# Side-chain replacements in a minibinder against a putative Se/S carrier protein

The target was a putative Se/S carrier protein-like domain-containing protein from Veillonellaceae, possibly represented here by a single domain.

Target sequence: MAAKEYYGVALLKNTREAMAVEDGAKKKGMAVRIIPTPSTIYASCGFSLKYELTEEETLKELLQELGLSVDGFYHAEKTGLSVSYEKV

Starting minibinder, 91 residues: SLRKFLRTKAFLEKLLAAVKKTQALYDSGKISDKQASNILNGLNKIIANALYDAENSTELTDDEARALEAILEEIFDAIADILRAIWKRNQ

Co-folded model of the target and the binder:
Amino acid sequence: MAAKEYYGVALLKNTREAMAVEDGAKKKGMAVRIIPTPSTIYASCGFSLKYELTEEETLKELLQELGLSVDGFYHAEKTGLSVSYEKV
Amino acid sequence: SLRKFLRTKAFLEKLLAAVKKTQALYDSGKISDKQASNILNGLNKIIANALYDAENSTELTDDEARALEAILEEIFDAIADILRAIWKRNQ
Repeated sequence: MAAKEYYGVALLKNTREAMAVEDGAKKKGMAVRIIPTPSTIYASCGFSLKYELTEEETLKELLQELGLSVDGFYHAEKTGLSVSYEKV
Repeated sequence: SLRKFLRTKAFLEKLLAAVKKTQALYDSGKISDKQASNILNGLNKIIANALYDAENSTELTDDEARALEAILEEIFDAIADILRAIWKRNQ
């Protein structure tokens, strides 16, 4: 049985803000990773932030603290190399 | 098909070389933070398109797609590492 992984993807507006959010999240001990923006999602920036769904509210609080916003939040379900996305 | 796989792999090797060249130019001061960032963001758009093609190709076996995606992730991580270093330098 192929392993399933569930995670969040936040669409960032530019790479500078992507790095700022990543840095802030890591300082709070969050499990985040900069990933390629999925090509199936329309976005203006090629960088997105992969985050744990259990930390989604903490991420939203961090964005407010930094004065930043994202272009969208998506929930991903990955099975092997196949990934599906649902906008939330 | 093997032909599509080998052609794509050769293209990705050229992309990785472009990332390494950009890093060398940036580290030596030959290009600015903005110039390096613009080049790397452009390369990352190509990576995103290549990932889409690998995920949706009917001409690649699953093993071929996995191999290409691993190479693409390596290139993306190399790009992200350079951009993170640029960002950190400017804090």

The site on the target comprised a helical face from Thr15 to Lys26, strand residues Arg33 to Pro36 and Phe47, and loop residues including Ser39, Gly46 and Leu81. The binder faced it with its second and third helices.

Every structure and binding outcome described here was computed, not measured. Each candidate was made from and compared with the reference, the best design up to that point.

## Asparagine 41 to leucine, leucine 83 to asparagine, tryptophan 87 to isoleucine

Together, these replacements sharply decreased predicted affinity. In the starting binder, Asn41 on helix 2 had grazed target Thr15 and Phe47. On helix 3, Leu83 had rested on target Phe47, and Trp87 had covered target Arg16, Met19, Ala20 and Asp23. The candidate could not be placed reliably, and no single replacement could be blamed.

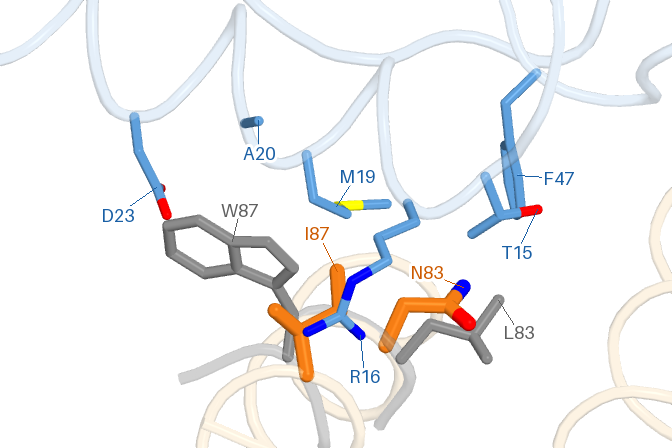
Binder tryptophan 87 to isoleucine and leucine 83 to asparagine near target Met19 and Phe47, with old side chains gray, new ones orange and target residues blue. Throughout, dashed lines are the polar contacts of just the one model drawn; the discussion ignores those that don't recur across predictions.

## Tryptophan 87 to arginine

The modelled interaction became much weaker. Arginine formed a salt bridge with target Asp23 and still met Met19, but left Arg16 and Ala20, and the binder shifted. An ion pair apparently could not substitute for a broad ring lying against the target helix.

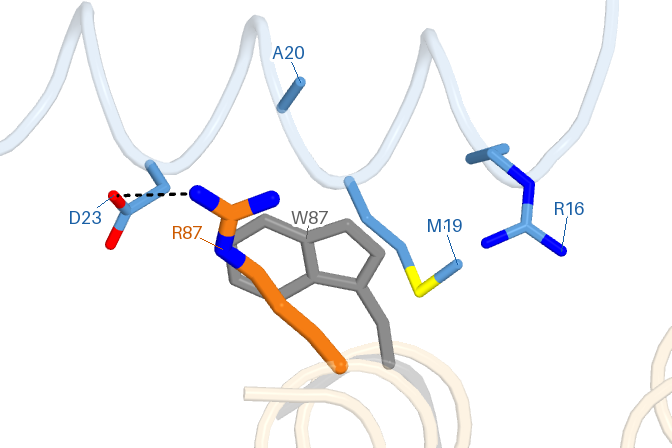
Binder tryptophan 87 to arginine, with target Arg16, Met19, Ala20 and Asp23.

## Leucine 83 to phenylalanine

Predicted affinity increased, and this candidate became the reference. Leucine had lain against target Phe47, whereas phenylalanine reached Thr15 as well. The larger ring probably filled the space between the target's helix and strand more completely.

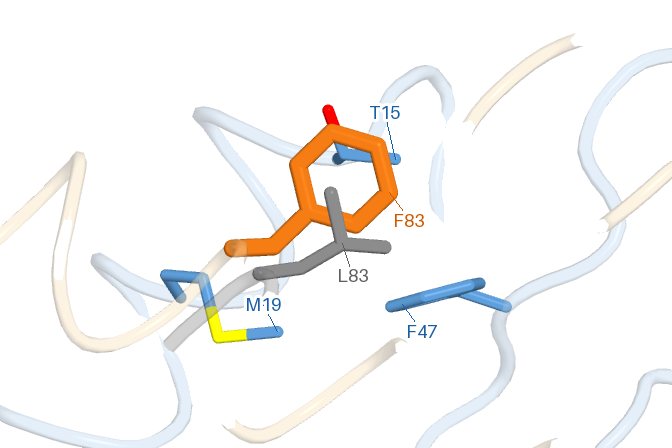
Binder leucine 83 to phenylalanine, with target Thr15, Met19 and Phe47.

## Glutamate 69 to leucine

This replacement on helix 3 strengthened the modelled interaction and was carried forward. Neither side chain touched the target consistently, so the contacts did not explain the gain.

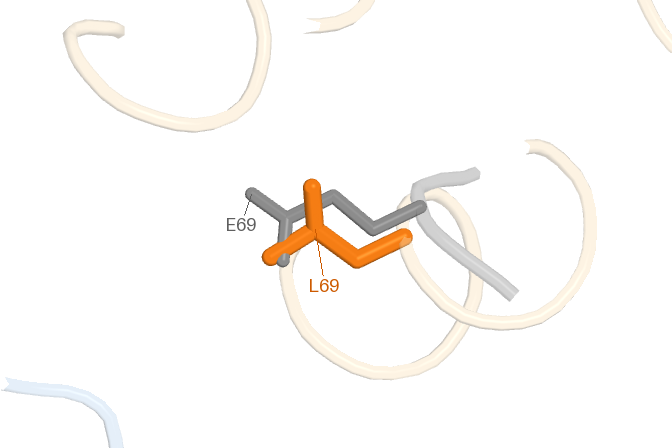
Binder glutamate 69 to leucine, with no target residue near enough to draw.

## Asparagine 56 to histidine, aspartate 62 to tyrosine, phenylalanine 76 to valine

The combination lowered predicted affinity and was set aside. On helix 2, His56 lost a glancing contact with target Ser39, while Tyr62 on helix 3 settled against target Leu81. Binder Val76 kept target Pro36 and Phe47 but no longer reached Ile34 and Ile35. Reduced coverage of the strand was a plausible cause, though it was not isolated here.

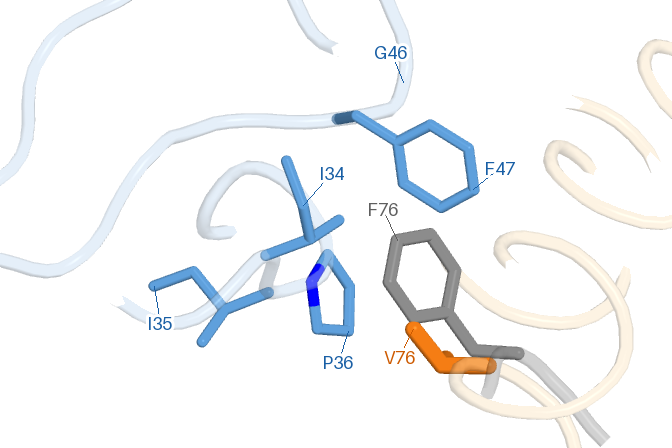
Binder phenylalanine 76 to valine, with target Ile34, Ile35, Pro36 and Phe47.

## Phenylalanine 76 to isoleucine

A large decrease in predicted affinity followed. Like valine, isoleucine retained target Pro36 and Phe47 but lost Ile34 and Ile35. New contacts from binder Ile79 to target Phe47 and binder Phe83 to target Met19 did not compensate. The position seemed to need the reach of a flat ring as well as hydrophobicity.

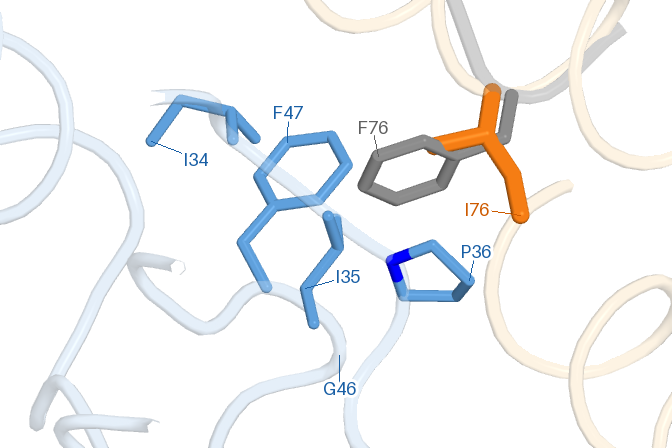
Binder phenylalanine 76 to isoleucine, with target Ile34, Ile35, Pro36 and Phe47.

## Glutamate 55 to phenylalanine

The modelled interaction weakened. Glutamate on helix 2 had made a hydrogen bond to target Ser39, whereas phenylalanine only brushed target Leu81. The candidate appeared to surrender a useful polar contact for very little packing.

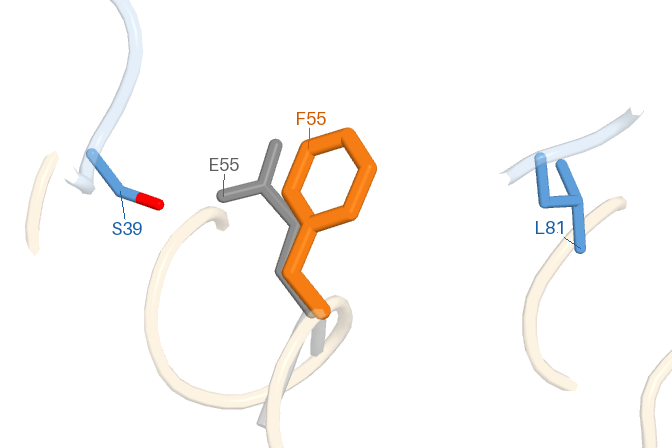
Binder glutamate 55 to phenylalanine, with target Ser39 and Leu81.

## Phenylalanine 83 to arginine

Predicted affinity fell. Arginine still lay against target Thr15 and Phe47, although binder Ala80 lost its contact with that ring. A charged group, costly to remove from water, probably suited this largely nonpolar patch less well than phenylalanine.

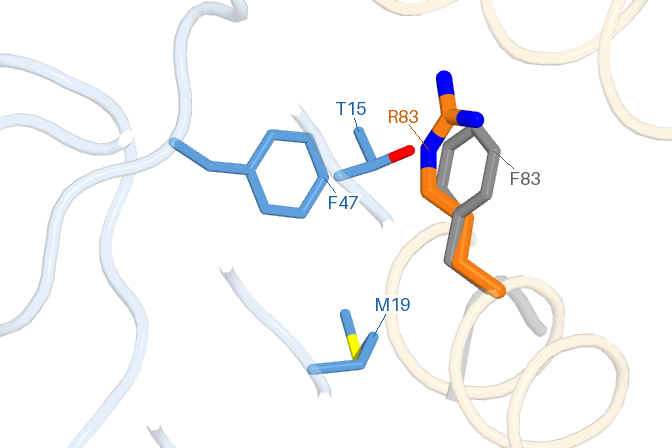
Binder phenylalanine 83 to arginine, with target Thr15, Met19 and Phe47.

## Arginine 84 to glutamate

Reversing this charge on helix 3 made the modelled interaction far weaker. Arginine had leaned on target Met19 and formed a salt bridge with Glu22, despite the target's positive Lys26 nearby. Repulsion from Glu22 was a reasonable explanation, but the candidate's placement was too uncertain to show it.

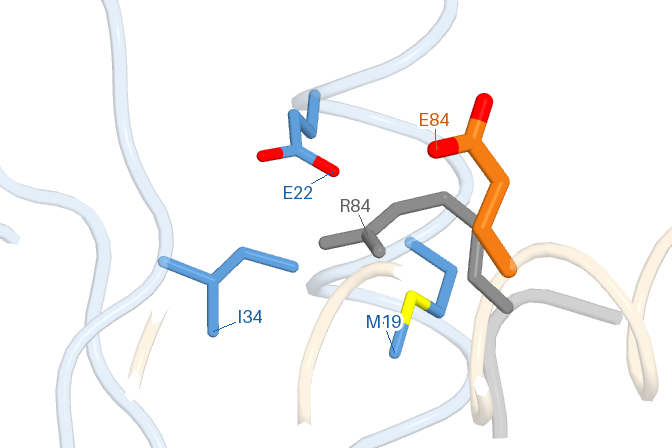
Binder arginine 84 to glutamate, with target Met19, Glu22 and Ile34.

## Arginine 84 to glutamine

With a neutral amide here, predicted affinity dropped steeply. Glutamine preserved the contact with target Met19 and hydrogen-bonded to Glu22 in place of the salt bridge. This suggested that the positive charge itself mattered.

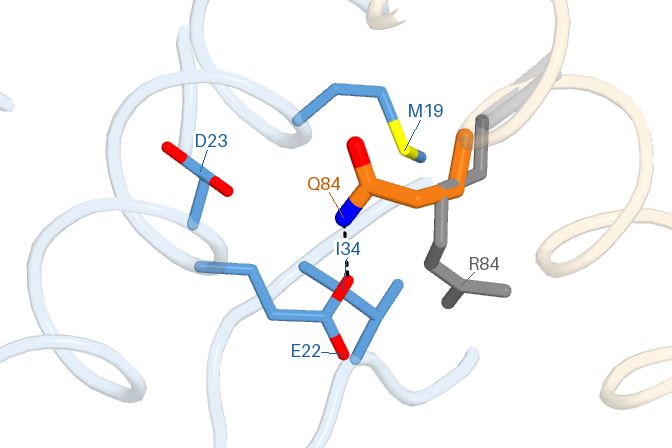
Binder arginine 84 to glutamine, with target Met19, Glu22, Asp23 and Ile34.

## Alanine 80 to leucine

Enlarging this helix 3 residue weakened the modelled interaction. Leucine added target Ile34 to alanine's contact with Phe47, and binder Phe83 gained target Met19, but binder Trp87 parted from target Arg16. The extra bulk may have disturbed the seating of the helix.

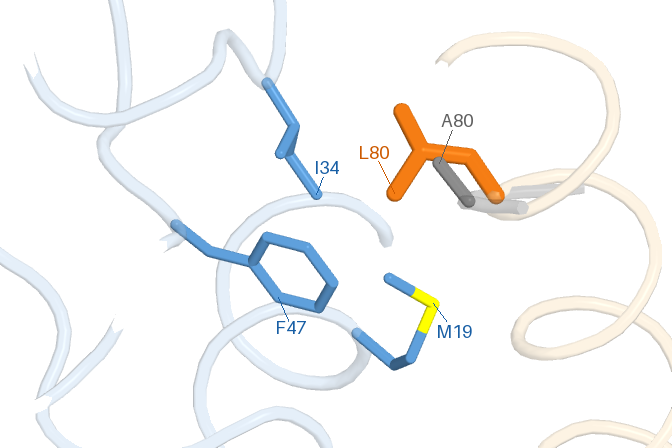
Binder alanine 80 to leucine, with target Met19, Ile34 and Phe47.

## Arginine 84 to glycine

Removing the side chain greatly decreased predicted affinity. Glycine scarcely reached target Met19 and offered nothing to Glu22. It may also have loosened the helix, but the feature shared with glutamate and glutamine was the inability to form the salt bridge.

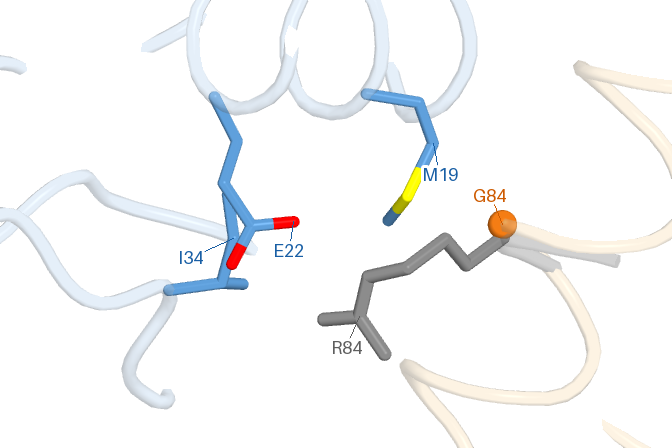
Binder arginine 84 to glycine, with target Met19, Glu22 and Ile34.

## Isoleucine 47 to histidine

The modelled interaction grew stronger, making this candidate the reference. Isoleucine on helix 2 had made no lasting target contact, whereas histidine rested against target Pro36. Aromatic rings often pack well on proline, which may have outweighed the lost contact between binder Ala80 and target Phe47.

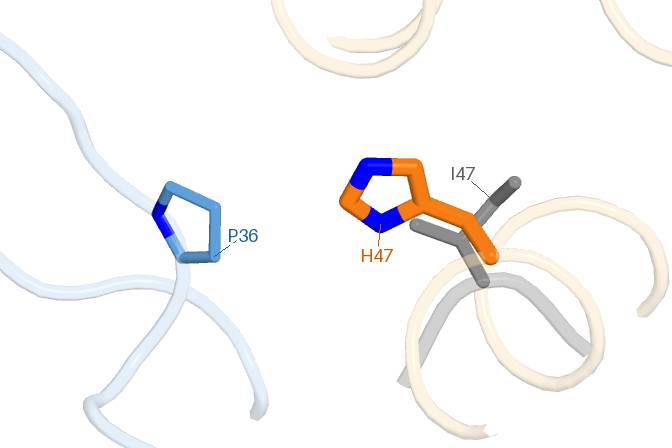
Binder isoleucine 47 to histidine, with target Pro36.

## Tyrosine 52 to lysine

Predicted affinity was essentially unchanged, and the reference stood. Both side chains reached from helix 2 to target Ser39, suggesting that this contact did not require a ring.

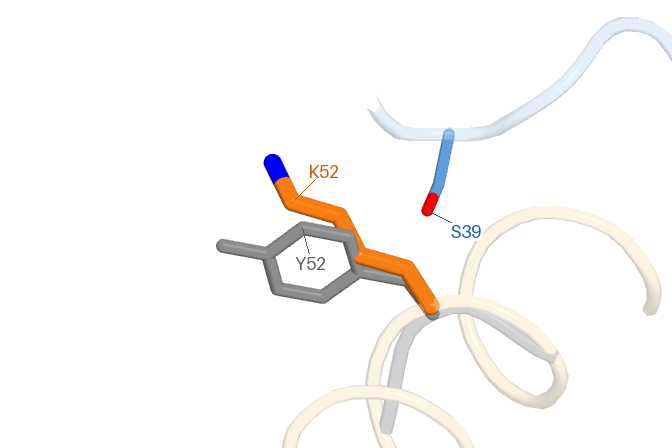
Binder tyrosine 52 to lysine, with target Ser39.

## Tyrosine 52 to lysine, alanine 54 to valine, alanine 65 to lysine

This set raised predicted affinity, and all three replacements were kept. Binder Lys52 still met target Ser39, and Val54 on helix 2, like alanine, had no persistent target contact. On helix 3, Lys65 lay against target Leu81, which alanine had only skimmed. Since Lys52 alone had made little difference, the gain probably involved Val54 or Lys65, perhaps through the latter's long aliphatic stem, but their effects were not separated.

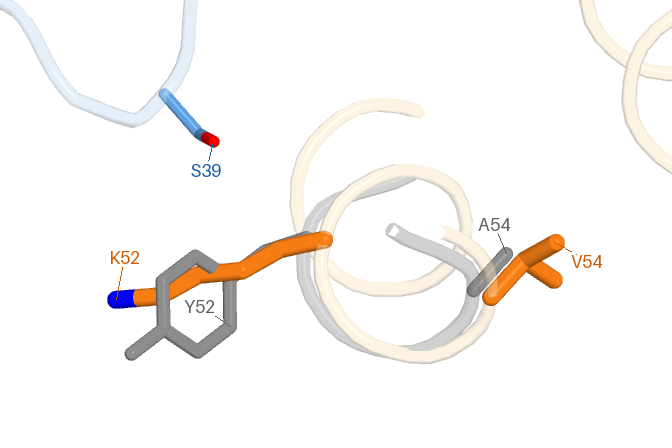
Binder tyrosine 52 to lysine and alanine 54 to valine, with target Ser39.

## Phenylalanine 76 to tyrosine

Adding a hydroxyl made the modelled interaction weaker. Tyrosine kept the contacts with target Ile34, Ile35, Pro36 and Phe47 and added a hydrogen bond to the Ile35 backbone. The contacts alone did not account for the loss, although burying the hydroxyl may have cost more than its bond returned.

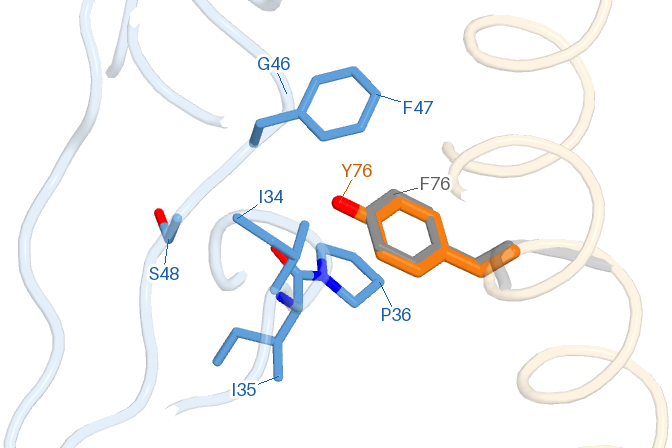
Binder phenylalanine 76 to tyrosine, with target Ile34, Ile35, Pro36 and Phe47.

## Leucine 69 to isoleucine

The modelled interaction held about steady, and leucine was retained. Both isomers only grazed target Leu81. The salt bridge from binder Glu73 to target Arg33 disappeared without evident cost.

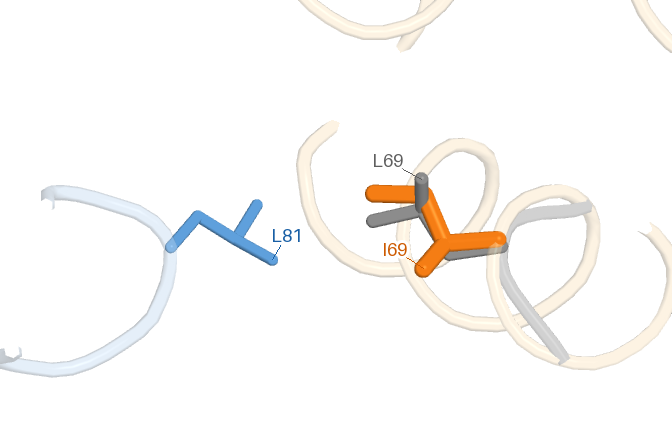
Binder leucine 69 to isoleucine, with target Leu81.

## Tryptophan 87 to tyrosine

Exchanging the rings left predicted affinity about level, so tryptophan stayed. Tyrosine lost target Arg16 but still covered Met19, Ala20 and Asp23, while binder Phe83 gained target Met19. A smaller aromatic face seemed sufficient where arginine had not been.

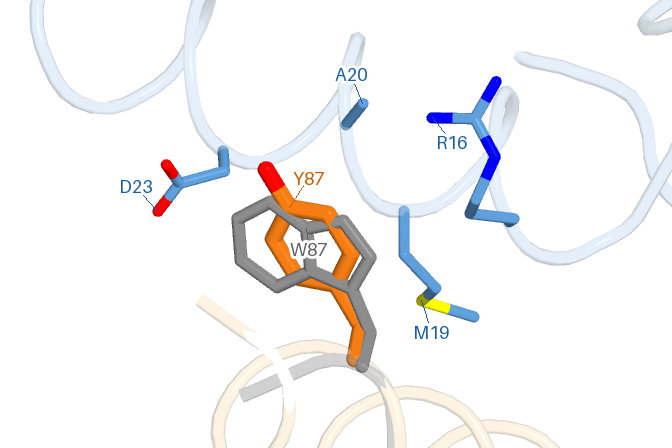
Binder tryptophan 87 to tyrosine, with target Arg16, Met19, Ala20 and Asp23.

## Glutamate 73 to leucine, arginine 84 to leucine, tryptophan 87 to valine

Predicted affinity decreased greatly with these helix 3 replacements. They removed the side chains that had paired with target Arg33 and Glu22, along with the ring on the target helix, and no dependable binding arrangement emerged. Earlier candidates pointed toward binder positions 84 and 87, but each replacement's share remained unknown.

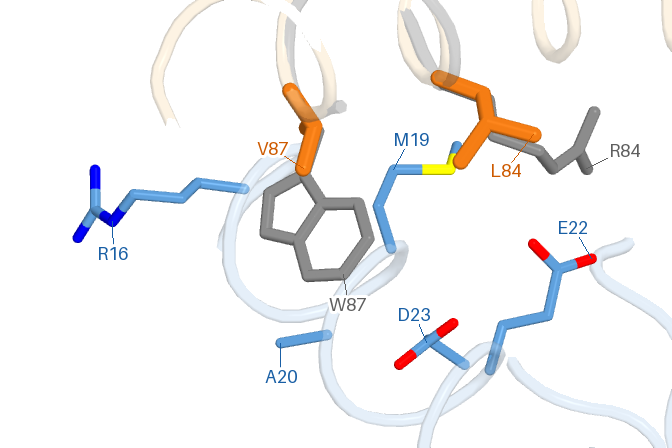
Binder tryptophan 87 to valine and arginine 84 to leucine, laid onto the reference's pose, with target Arg16, Met19, Ala20, Glu22 and Asp23.

## The resulting design

The best design overall combined isoleucine 47 to histidine, tyrosine 52 to lysine, alanine 54 to valine, alanine 65 to lysine, glutamate 69 to leucine and leucine 83 to phenylalanine. Its predicted affinity was far higher than that of the start, and its interface was modelled with confidence.

Final sequence: SLRKFLRTKAFLEKLLAAVKKTQALYDSGKISDKQASNILNGLNKIHANALKDVENSTELTDDEKRALLAILEEIFDAIADIFRAIWKRNQ

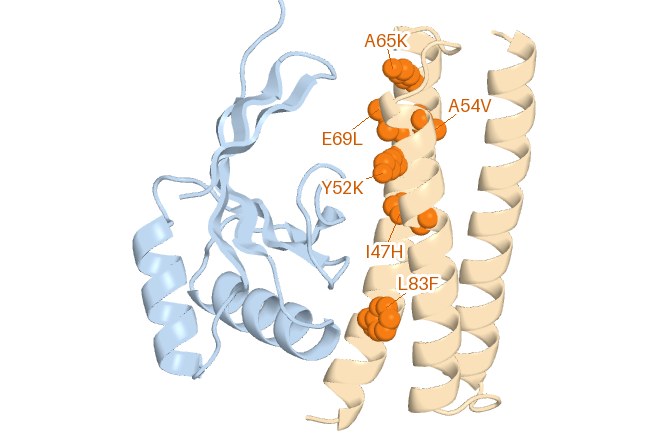
The whole final complex, with the target pale blue, the binder pale orange and side chains that differ from the start as orange spheres.

## What the target asked of a binder

The predictions favored an interface carried mainly by binder helix 3. They preferred phenylalanine at position 76, spanning target Ile34 to Pro36 and Phe47, and another at 83, between target Thr15 and Phe47. They also favored arginine at 84, paired with target Glu22, and tryptophan or tyrosine at 87, against the target helix. Among these large residues, alanine suited position 80 better than leucine.

On helix 2, the predictions favored histidine at 47 against target Pro36 and glutamate at 55 bonded to target Ser39, while position 52 accepted tyrosine or lysine. Binder Val54 and Lys65 were supported only as part of a combination, and the preference for leucine or isoleucine at 69 had no clear structural explanation.

The single replacements most costly to predicted affinity, and so the ones to avoid, removed the positive charge at binder position 84 or the ring at 76 or 87. A hydroxyl at 76, a positive charge at 83, added bulk at 80 and a ring at 55 were also disfavored, even where the new side chain kept or added contacts.